# Fitting a nanobody to a DUF1971 protein

A lysine on a loop of our target, a DUF1971 domain-containing protein from Acetobacteraceae, sits where the nanobody's CDR1 and CDR3 loops meet. Every complex we discuss is a computed model, and every binding outcome is a prediction rather than a measurement.

Target sequence: MKPYRITSEFNEITLPAGLRQRHATKAGVWAVIRILEGTATLVYVDTGEVRHLTPCEPGLIKPEQTHYLKLSGLVRLKLEFYDSDPVHSL

Starting nanobody: QVQLVESGGGLVQAGGSLRLSCAASGFTFSDSDVGWYRQAPGKQRELVAAIFSGGNTDYGDSVKGRFTISRGNAKNTVYLQMNSLSVEDTAVYYCARFISIDGLVFVDEGLDYWGQGTQVTVSS

The predicted pose of the binder on its target:
Amino acid sequence: MKPYRITSEFNEITLPAGLRQRHATKAGVWAVIRILEGTATLVYVDTGEVRHLTPCEPGLIKPEQTHYLKLSGLVRLKLEFYDSDPVHSL
Amino acid sequence: QVQLVESGGGLVQAGGSLRLSCAASGFTFSDSDVGWYRQAPGKQRELVAAIFSGGNTDYGDSVKGRFTISRGNAKNTVYLQMNSLSVEDTAVYYCARFISIDGLVFVDEGLDYWGQGTQVTVSS
């Protein structure tokens, strides 16, 4: 399974501020947060669940799932967008 | 032209309930992500509730469990049921459409349209 879009890389300076505030994916859209270097914290607003993302531990966002990222230091990351559930391709 | 028209505001006793409505026109409502914000005098605007086109919802921490957002796509209307009201809920309530960019919907910022607001006043 392949994403229909992959972003350019972001770092702790260039990550859009909206991704550090509450946002979601559109209906029918999954996203995967891939850490290339460093770490980031993913917070799911609906459950309060917190995940620590690393190069070996990507973040999965389901359609319409409200979340945000917290950054505490150096990071490089990119986002992948899918039109079907990518869970088996992680 | 995009229009969002709030109604249902008014004066209500603490512990009471009120239902707000927002009539939408000028865009495809069923595909849109919409919600309610409020602003009290001297305070920043805050999210009250969001409802996405696929039906998922999100709530501000101060209203979770007391308020319920819903939508009637056939009527192009979004609703806010407010229960167990307190004085701290006194504010102007705004209906809004969220901005959507590249598969993302921005709930805290990036609103692309607002209604004129409806006043809710909770007395003790």

Numbering runs sequentially along each chain, without an antibody scheme. That lysine is Lys26, and it forms a salt bridge with binder Asp33. CDR2 gathers around target Glu64, while CDR3 pairs backbone to backbone with target Arg22, Ala24 and Lys26. Each variant is built from and compared with the reference, the best design so far.

## 1. Positions 53, 56 and 104

Q: What do serine 53 to tyrosine, asparagine 56 to aspartate and leucine 104 to tyrosine do to binding?

A: They greatly weaken predicted binding, leaving no reliable pose. In the reference, Ser53 and Asn56 hydrogen-bond to target Glu64, and Leu104 rests against target Phe81. Charge repulsion near Glu64 or crowding by the new rings may be responsible.

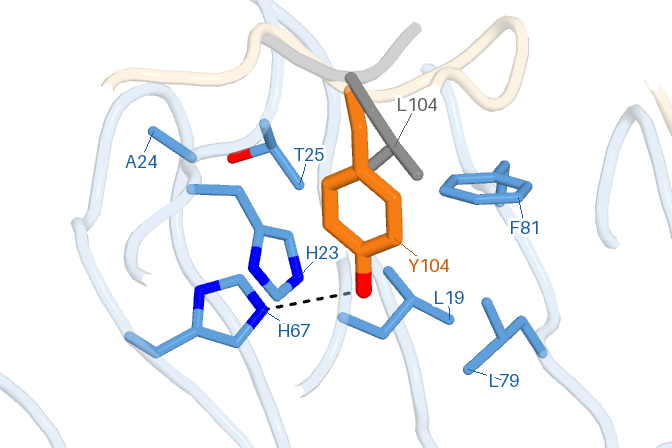
Leucine 104 to tyrosine, with the old side chain gray, the new one orange, and target residues including Leu19, His23 and Phe81 blue. Each close-up shows one of several predicted models, with close polar atoms joined by dashes; a bond that most other predictions lack is treated as absent in the text.

## 2. Positions 58, 106, 107 and 109

Q: Verdict on aspartate 58 to phenylalanine, phenylalanine 106 to glutamine, valine 107 to tyrosine and glutamate 109 to asparagine?

A: Strongly detrimental, by prediction. The original residues lie against target Thr66, Gly18 and His23, Arg22, and Gln21, respectively. The variant cannot be placed with confidence, so we cannot tell which change matters.

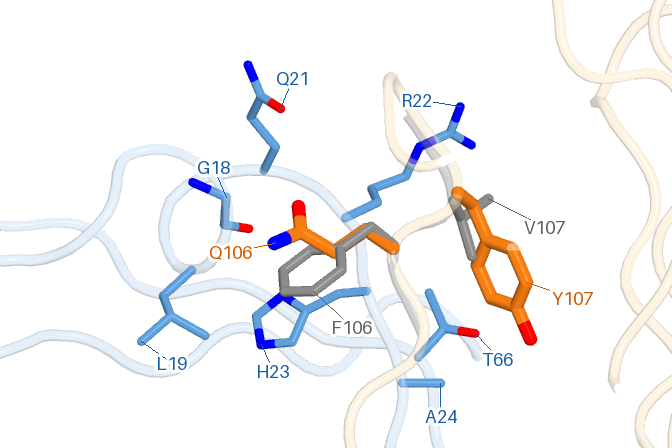
Valine 107 to tyrosine and phenylalanine 106 to glutamine, near target Gly18, Arg22 and His23.

## 3. Positions 31, 52 and 55

Q: Do aspartate 31 to tryptophan, phenylalanine 52 to arginine and glycine 55 to histidine enhance affinity over the reference?

A: No, predicted affinity is greatly diminished. Binder Phe52 ordinarily covers target Ala24 and Glu64, while the backbones at 31 and 55 bond to target Lys26 and Glu64. Added bulk may disturb this close fit, though the new pose is uncertain.

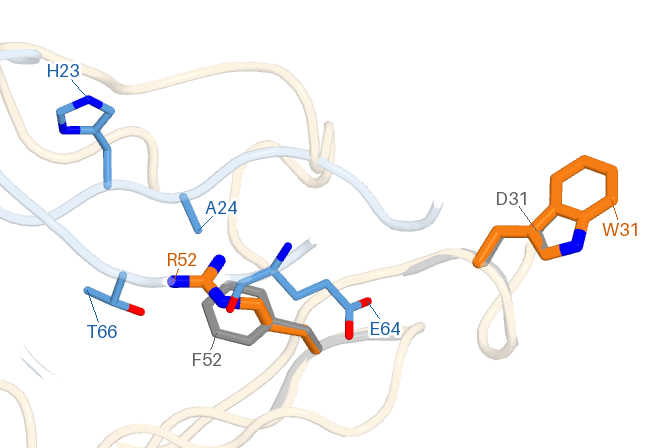
Phenylalanine 52 to arginine and aspartate 31 to tryptophan, laid onto the reference pose with target Ala24 and Glu64.

## 4. Positions 54, 59, 104 and 108

Q: Do glycine 54 to asparagine, tyrosine 59 to phenylalanine, leucine 104 to valine and aspartate 108 to serine render the binder less effective?

A: Yes, far less effective in the model, with no dependable pose. Serine cannot reproduce Asp108's salt bridge to target Arg22, and valine may fall short of target Phe81. The CDR2 mutations, beside target Glu64 and Arg22, could also contribute.

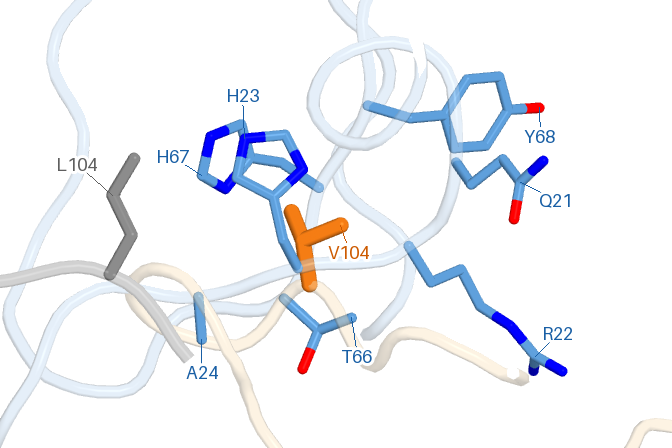
Leucine 104 to valine, laid onto the reference pose with target Arg22, His23 and Ala24.

## 5. Position 100

Q: What does serine 100 to aspartate do to binding?

A: It sharply weakens predicted binding. Ser100 in CDR3 only grazes target Lys26, so an acid here might seem attractive. Yet no trustworthy pose emerges, and the contacts do not explain the loss.

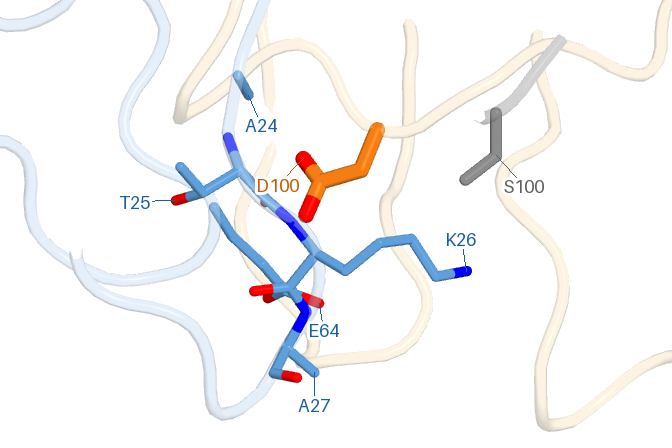
Serine 100 to aspartate, laid onto the reference pose with target Lys26 and Glu64.

## 6. Positions 53, 104 and 105

Q: Verdict on serine 53 to valine, leucine 104 to valine and valine 105 to alanine?

A: Very detrimental in the prediction, which settles on no clear pose. Shortening Leu104 and Val105 plausibly removes nonpolar contact with target Phe81 and Lys26, while a branched residue at 53 may distort the loop holding target Glu64.

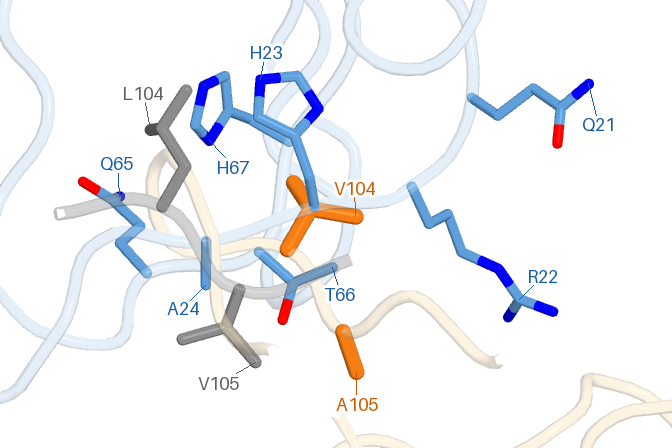
Leucine 104 to valine and valine 105 to alanine, laid onto the reference pose with target His23, Ala24 and Thr66.

## 7. Positions 53, 54, 56 and 102

Q: Is affinity enhanced by serine 53 to leucine, glycine 54 to asparagine, asparagine 56 to tyrosine and aspartate 102 to tryptophan?

A: No, computed affinity is much diminished, and the starting design remains the reference. Its backbone at 53, 54 and 56 cradles target Glu64, and Asp102 meets target Arg5. Larger side chains may deform that cradle, but the pose is too uncertain to say.

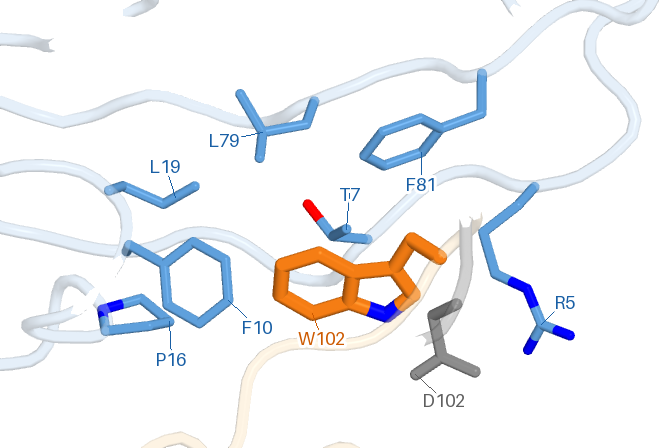
Aspartate 102 to tryptophan, with target Arg5, Phe10 and Phe81.

## 8. Position 107

Q: Does valine 107 to leucine render the binder less effective?

A: No, it is predicted to be more effective, and this variant becomes the reference. Leucine keeps the backbone bond and packing with target Arg22 and also reaches target Thr66, suggesting that its extra length fills spare room. Binder Glu109 meanwhile trades contact with target Gln21 for a hydrogen bond to the Gly18 backbone.

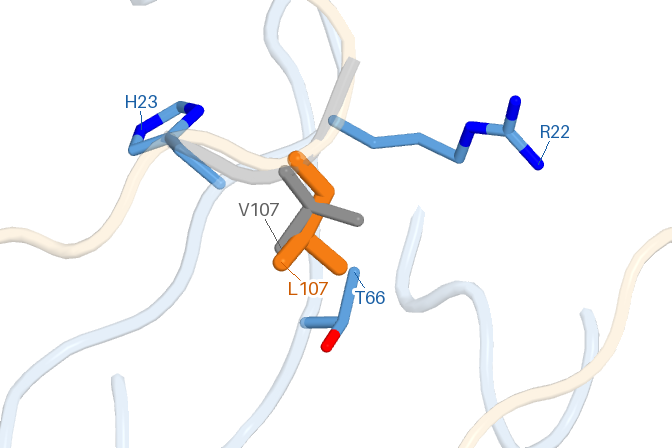
Valine 107 to leucine, with target Arg22, His23 and Thr66.

## 9. Positions 58, 105, 106 and 108

Q: What do aspartate 58 to threonine, valine 105 to isoleucine, phenylalanine 106 to serine and aspartate 108 to glycine do to binding?

A: They severely weaken modelled binding, and no convincing pose remains. The binder gives up its ring against target Gly18 and His23 and its acid bridging to Arg22. Either could matter, as could the changes facing target Thr66 and Lys26.

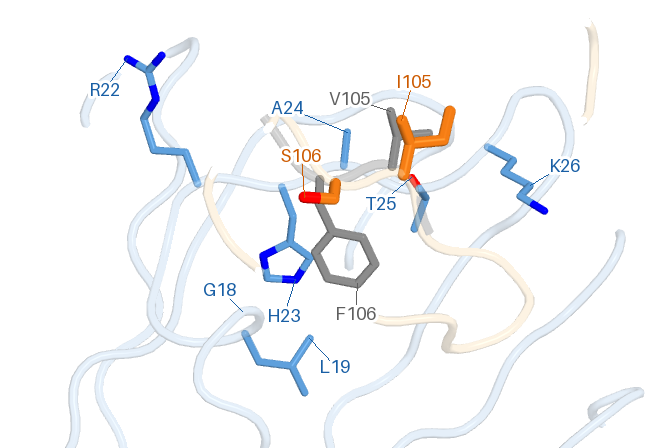
Valine 105 to isoleucine and phenylalanine 106 to serine, with target Gly18, His23 and Lys26.

## 10. Positions 56, 106 and 108

Q: Verdict on asparagine 56 to arginine, phenylalanine 106 to isoleucine and aspartate 108 to glycine?

A: Highly detrimental, as computed. New salt bridges join binder Arg56 to target Asp46 and binder Asp58 to target Arg22. However, Ile106 and Gly108 scarcely reach the target, so the added charge pairs apparently cannot make up for a looser CDR3.

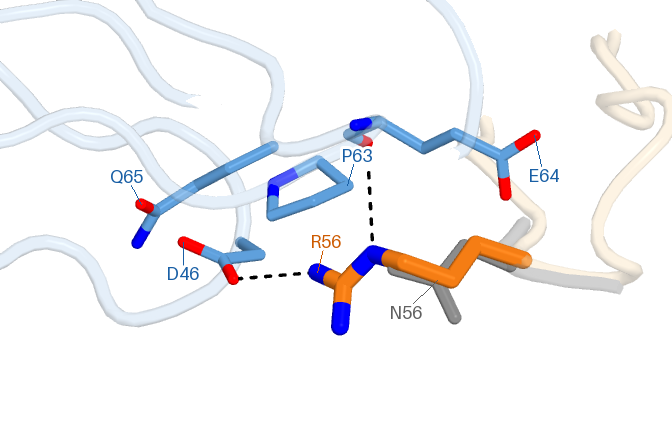
Asparagine 56 to arginine, with target Asp46 and Glu64.

## 11. Position 108

Q: Does the aspartate 108 to glutamate variant show enhanced affinity over the reference?

A: No, predicted affinity is diminished. Glutamate still lies against target Gln21 and Arg22 but loses the salt bridge and the hydrogen bond to Arg22's backbone. Binder Asp58 and Asp61 pair with that arginine instead, and Asp58 drops its hydrogen bond to target Thr66. With charge unchanged, length seems to be what matters.

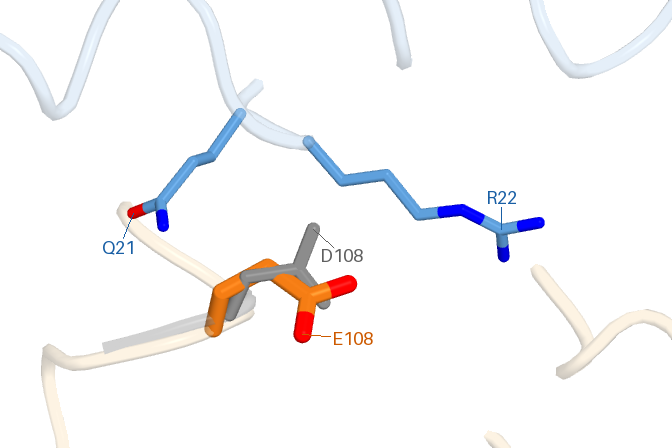
Aspartate 108 to glutamate, with target Gln21 and Arg22.

## 12. Position 31

Q: Does aspartate 31 to threonine render the binder less effective?

A: No, it is about equally effective in the model, and the reference stays. The hydrogen bond to target Lys26 survives, presumably because it comes from the binder's backbone.

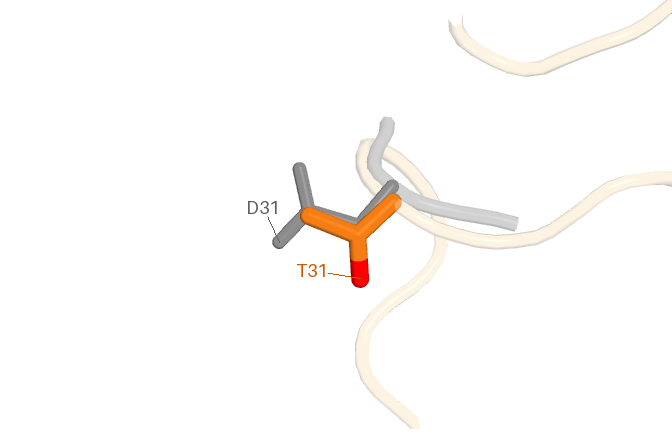
Aspartate 31 to threonine, with no target residue close enough to draw.

## 13. Position 33

Q: What does aspartate 33 to tryptophan do to binding?

A: It greatly weakens predicted binding. Tryptophan spreads over target Ala24, Thr25, Lys26 and Glu64 and removes a like charge near Glu64. But Lys26 loses its salt bridge, along with its contacts to binder Asp31 and Val105. Satisfying this lysine appears to be worth more than covering extra surface.

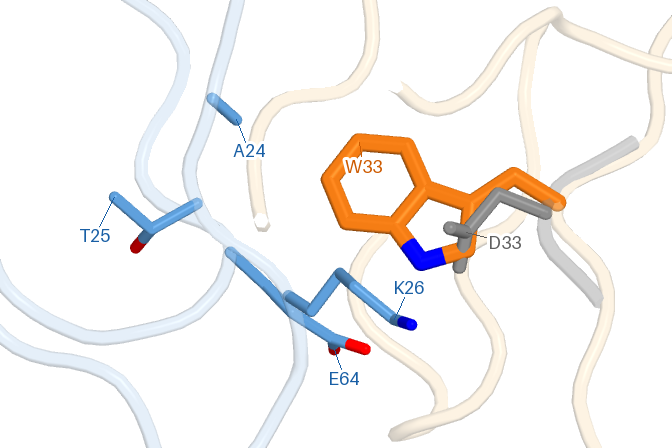
Aspartate 33 to tryptophan, with target Ala24, Thr25, Lys26 and Glu64.

## 14. Positions 99, 100 and 104

Q: Verdict on isoleucine 99 to lysine, serine 100 to glutamate and leucine 104 to isoleucine?

A: Beneficial, by prediction, and all three enter the reference. Glu100 forms a salt bridge with target Lys26. Ile104 keeps target Phe81 and exchanges Thr25 for Leu19 and His23, while Lys99 makes no lasting contact. Glutamate may reach where the aspartate of variant 5 cannot, but its companion mutations could equally explain the difference.

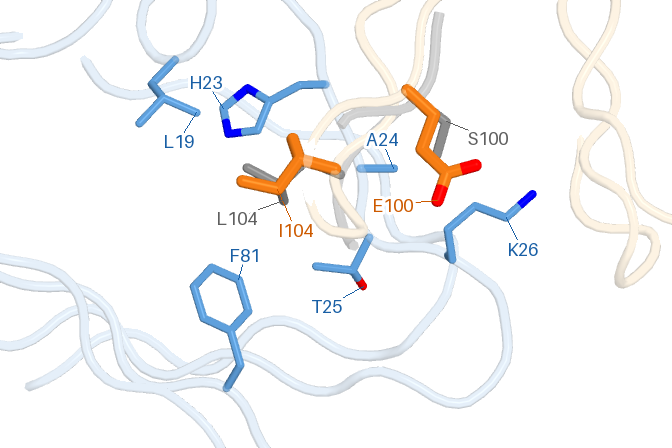
Leucine 104 to isoleucine and serine 100 to glutamate, with target Leu19, His23, Lys26 and Phe81.

## 15. Position 106

Q: Does the phenylalanine 106 to asparagine variant show enhanced affinity?

A: No, modelled affinity is diminished. Asparagine hydrogen-bonds to target Gln21 but gives up the ring's contact with Gly18 and His23. Among other shifts, binder Glu100 loses its salt bridge and Ile104 leaves target Leu19. The broad nonpolar ring probably helps seat the whole loop.

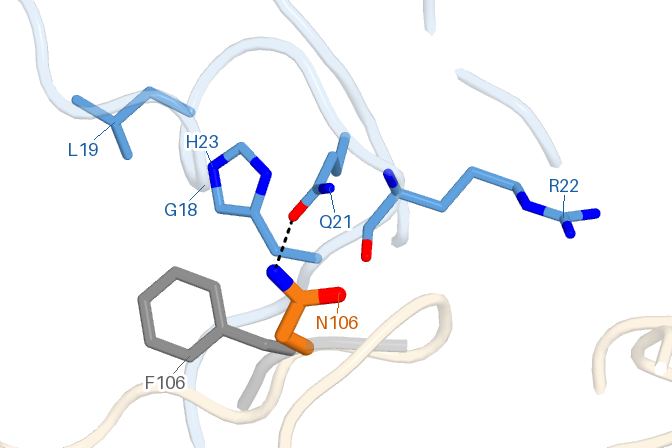
Phenylalanine 106 to asparagine, with target Gly18, Gln21 and His23.

## 16. Positions 58, 105 and 106

Q: Do aspartate 58 to leucine, valine 105 to tyrosine and phenylalanine 106 to threonine render the binder less effective?

A: Yes, far less effective by prediction, with no credible pose. Leucine's side chain cannot hydrogen-bond to target Thr66, tyrosine may crowd target Lys26, and threonine offers no ring to target His23. We cannot separate these effects.

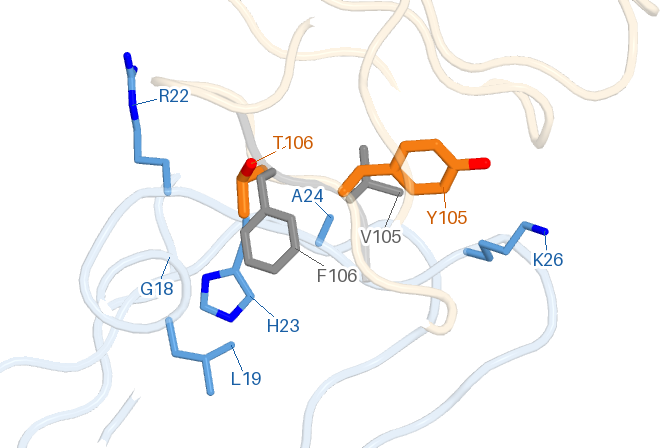
Valine 105 to tyrosine and phenylalanine 106 to threonine, with target Gly18, His23 and Lys26.

## 17. Position 102

Q: What does aspartate 102 to glutamate do to binding?

A: Nothing notable; predicted binding holds steady and the reference is unchanged. Glutamate gains a salt bridge to target Arg5 but loses a backbone hydrogen bond to it, perhaps an even trade.

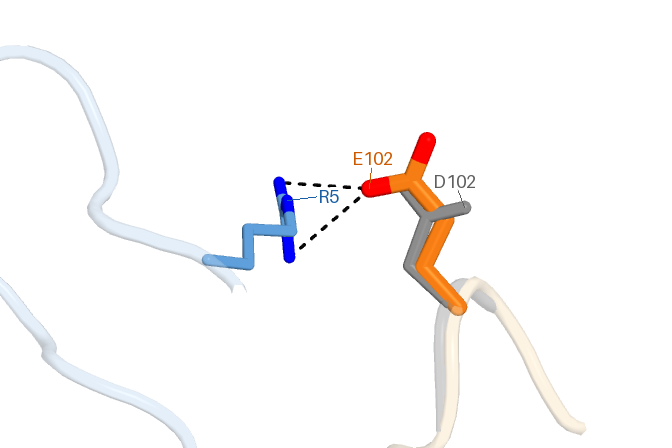
Aspartate 102 to glutamate, beside target Arg5.

## 18. Positions 31, 32, 102 and 111

Q: Verdict on aspartate 31 to threonine, serine 32 to tyrosine, aspartate 102 to glutamate and leucine 111 to alanine?

A: Beneficial in the model, so all four are carried forward. Glu102 now holds target Arg5 by both salt bridge and backbone bond. Thr31 keeps its bond to target Lys26, Tyr32 brushes that lysine, and Ala111 has no persistent contact. The mutations at 31 and 102 are each neutral alone, so the gain may come from the other two or from the combination.

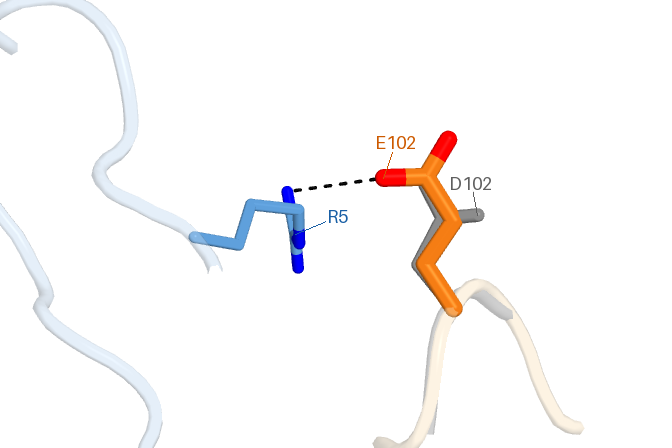
Aspartate 102 to glutamate in this variant, with target Arg5.

## 19. Position 102

Q: Does the glutamate 102 to leucine variant show enhanced affinity over the reference?

A: No, predicted affinity is comparable, and glutamate stays. Leucine still leans on target Arg5 without the salt bridge or hydrogen bond, suggesting that charge contributes little here.

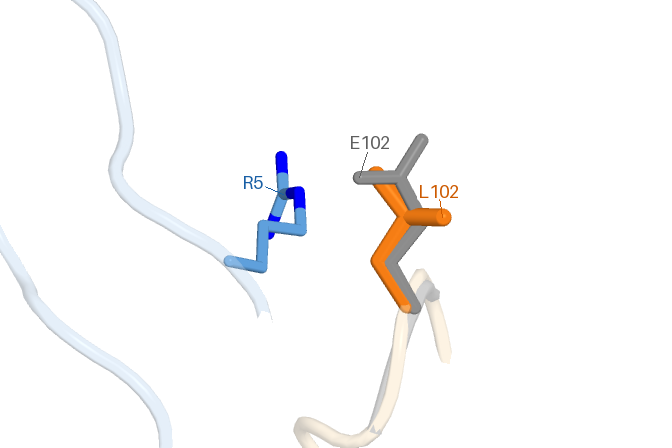
Glutamate 102 to leucine, beside target Arg5.

## What this target asks of a binder

The best design overall is variant 18, with a confidently modelled interface and far better predicted binding than the start. Its new residues are Thr31, Tyr32, Lys99, Glu100, Glu102, Ile104, Leu107 and Ala111.

Final sequence: QVQLVESGGGLVQAGGSLRLSCAASGFTFSTYDVGWYRQAPGKQRELVAAIFSGGNTDYGDSVKGRFTISRGNAKNTVYLQMNSLSVEDTAVYYCARFKEIEGIVFLDEGADYWGQGTQVTVSS

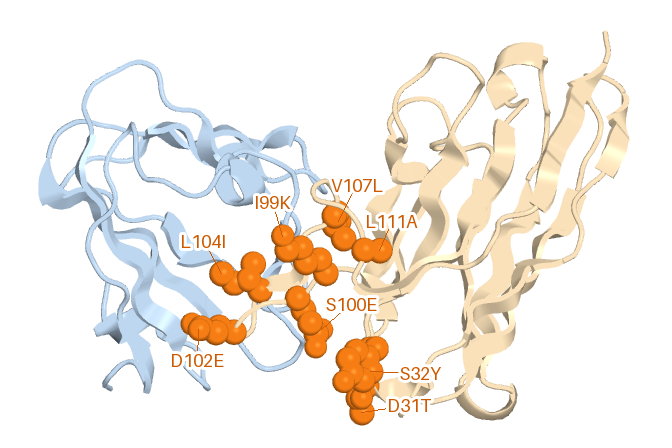
The whole final complex, with the target pale blue, the binder pale orange and side chains that differ from the start as orange spheres.

The predictions favor a CDR3 that pairs its backbone with target Arg22, Ala24 and Lys26 and lays nonpolar side chains alongside. Single mutations support phenylalanine at binder position 106, leucine at 107 and the short acid aspartate at 108, facing target Arg22. Isoleucine at 104 and valine at 105 also fit, although those positions change only in combinations.

Around target Lys26, the predictions favor keeping binder Asp33, with glutamate at 100 as part of a beneficial group. CDR2 appears best left with Phe52 and small residues at 53 to 55 beside target Glu64. Binder positions 31 and 102 tolerate some variety.

The changes to avoid, on these predictions, are tryptophan at 33, aspartate alone at 100, losing the ring at 106 and lengthening the acid at 108. A new salt bridge or broader contact is not expected to help if it loosens the hold on target Arg22, His23 or Lys26.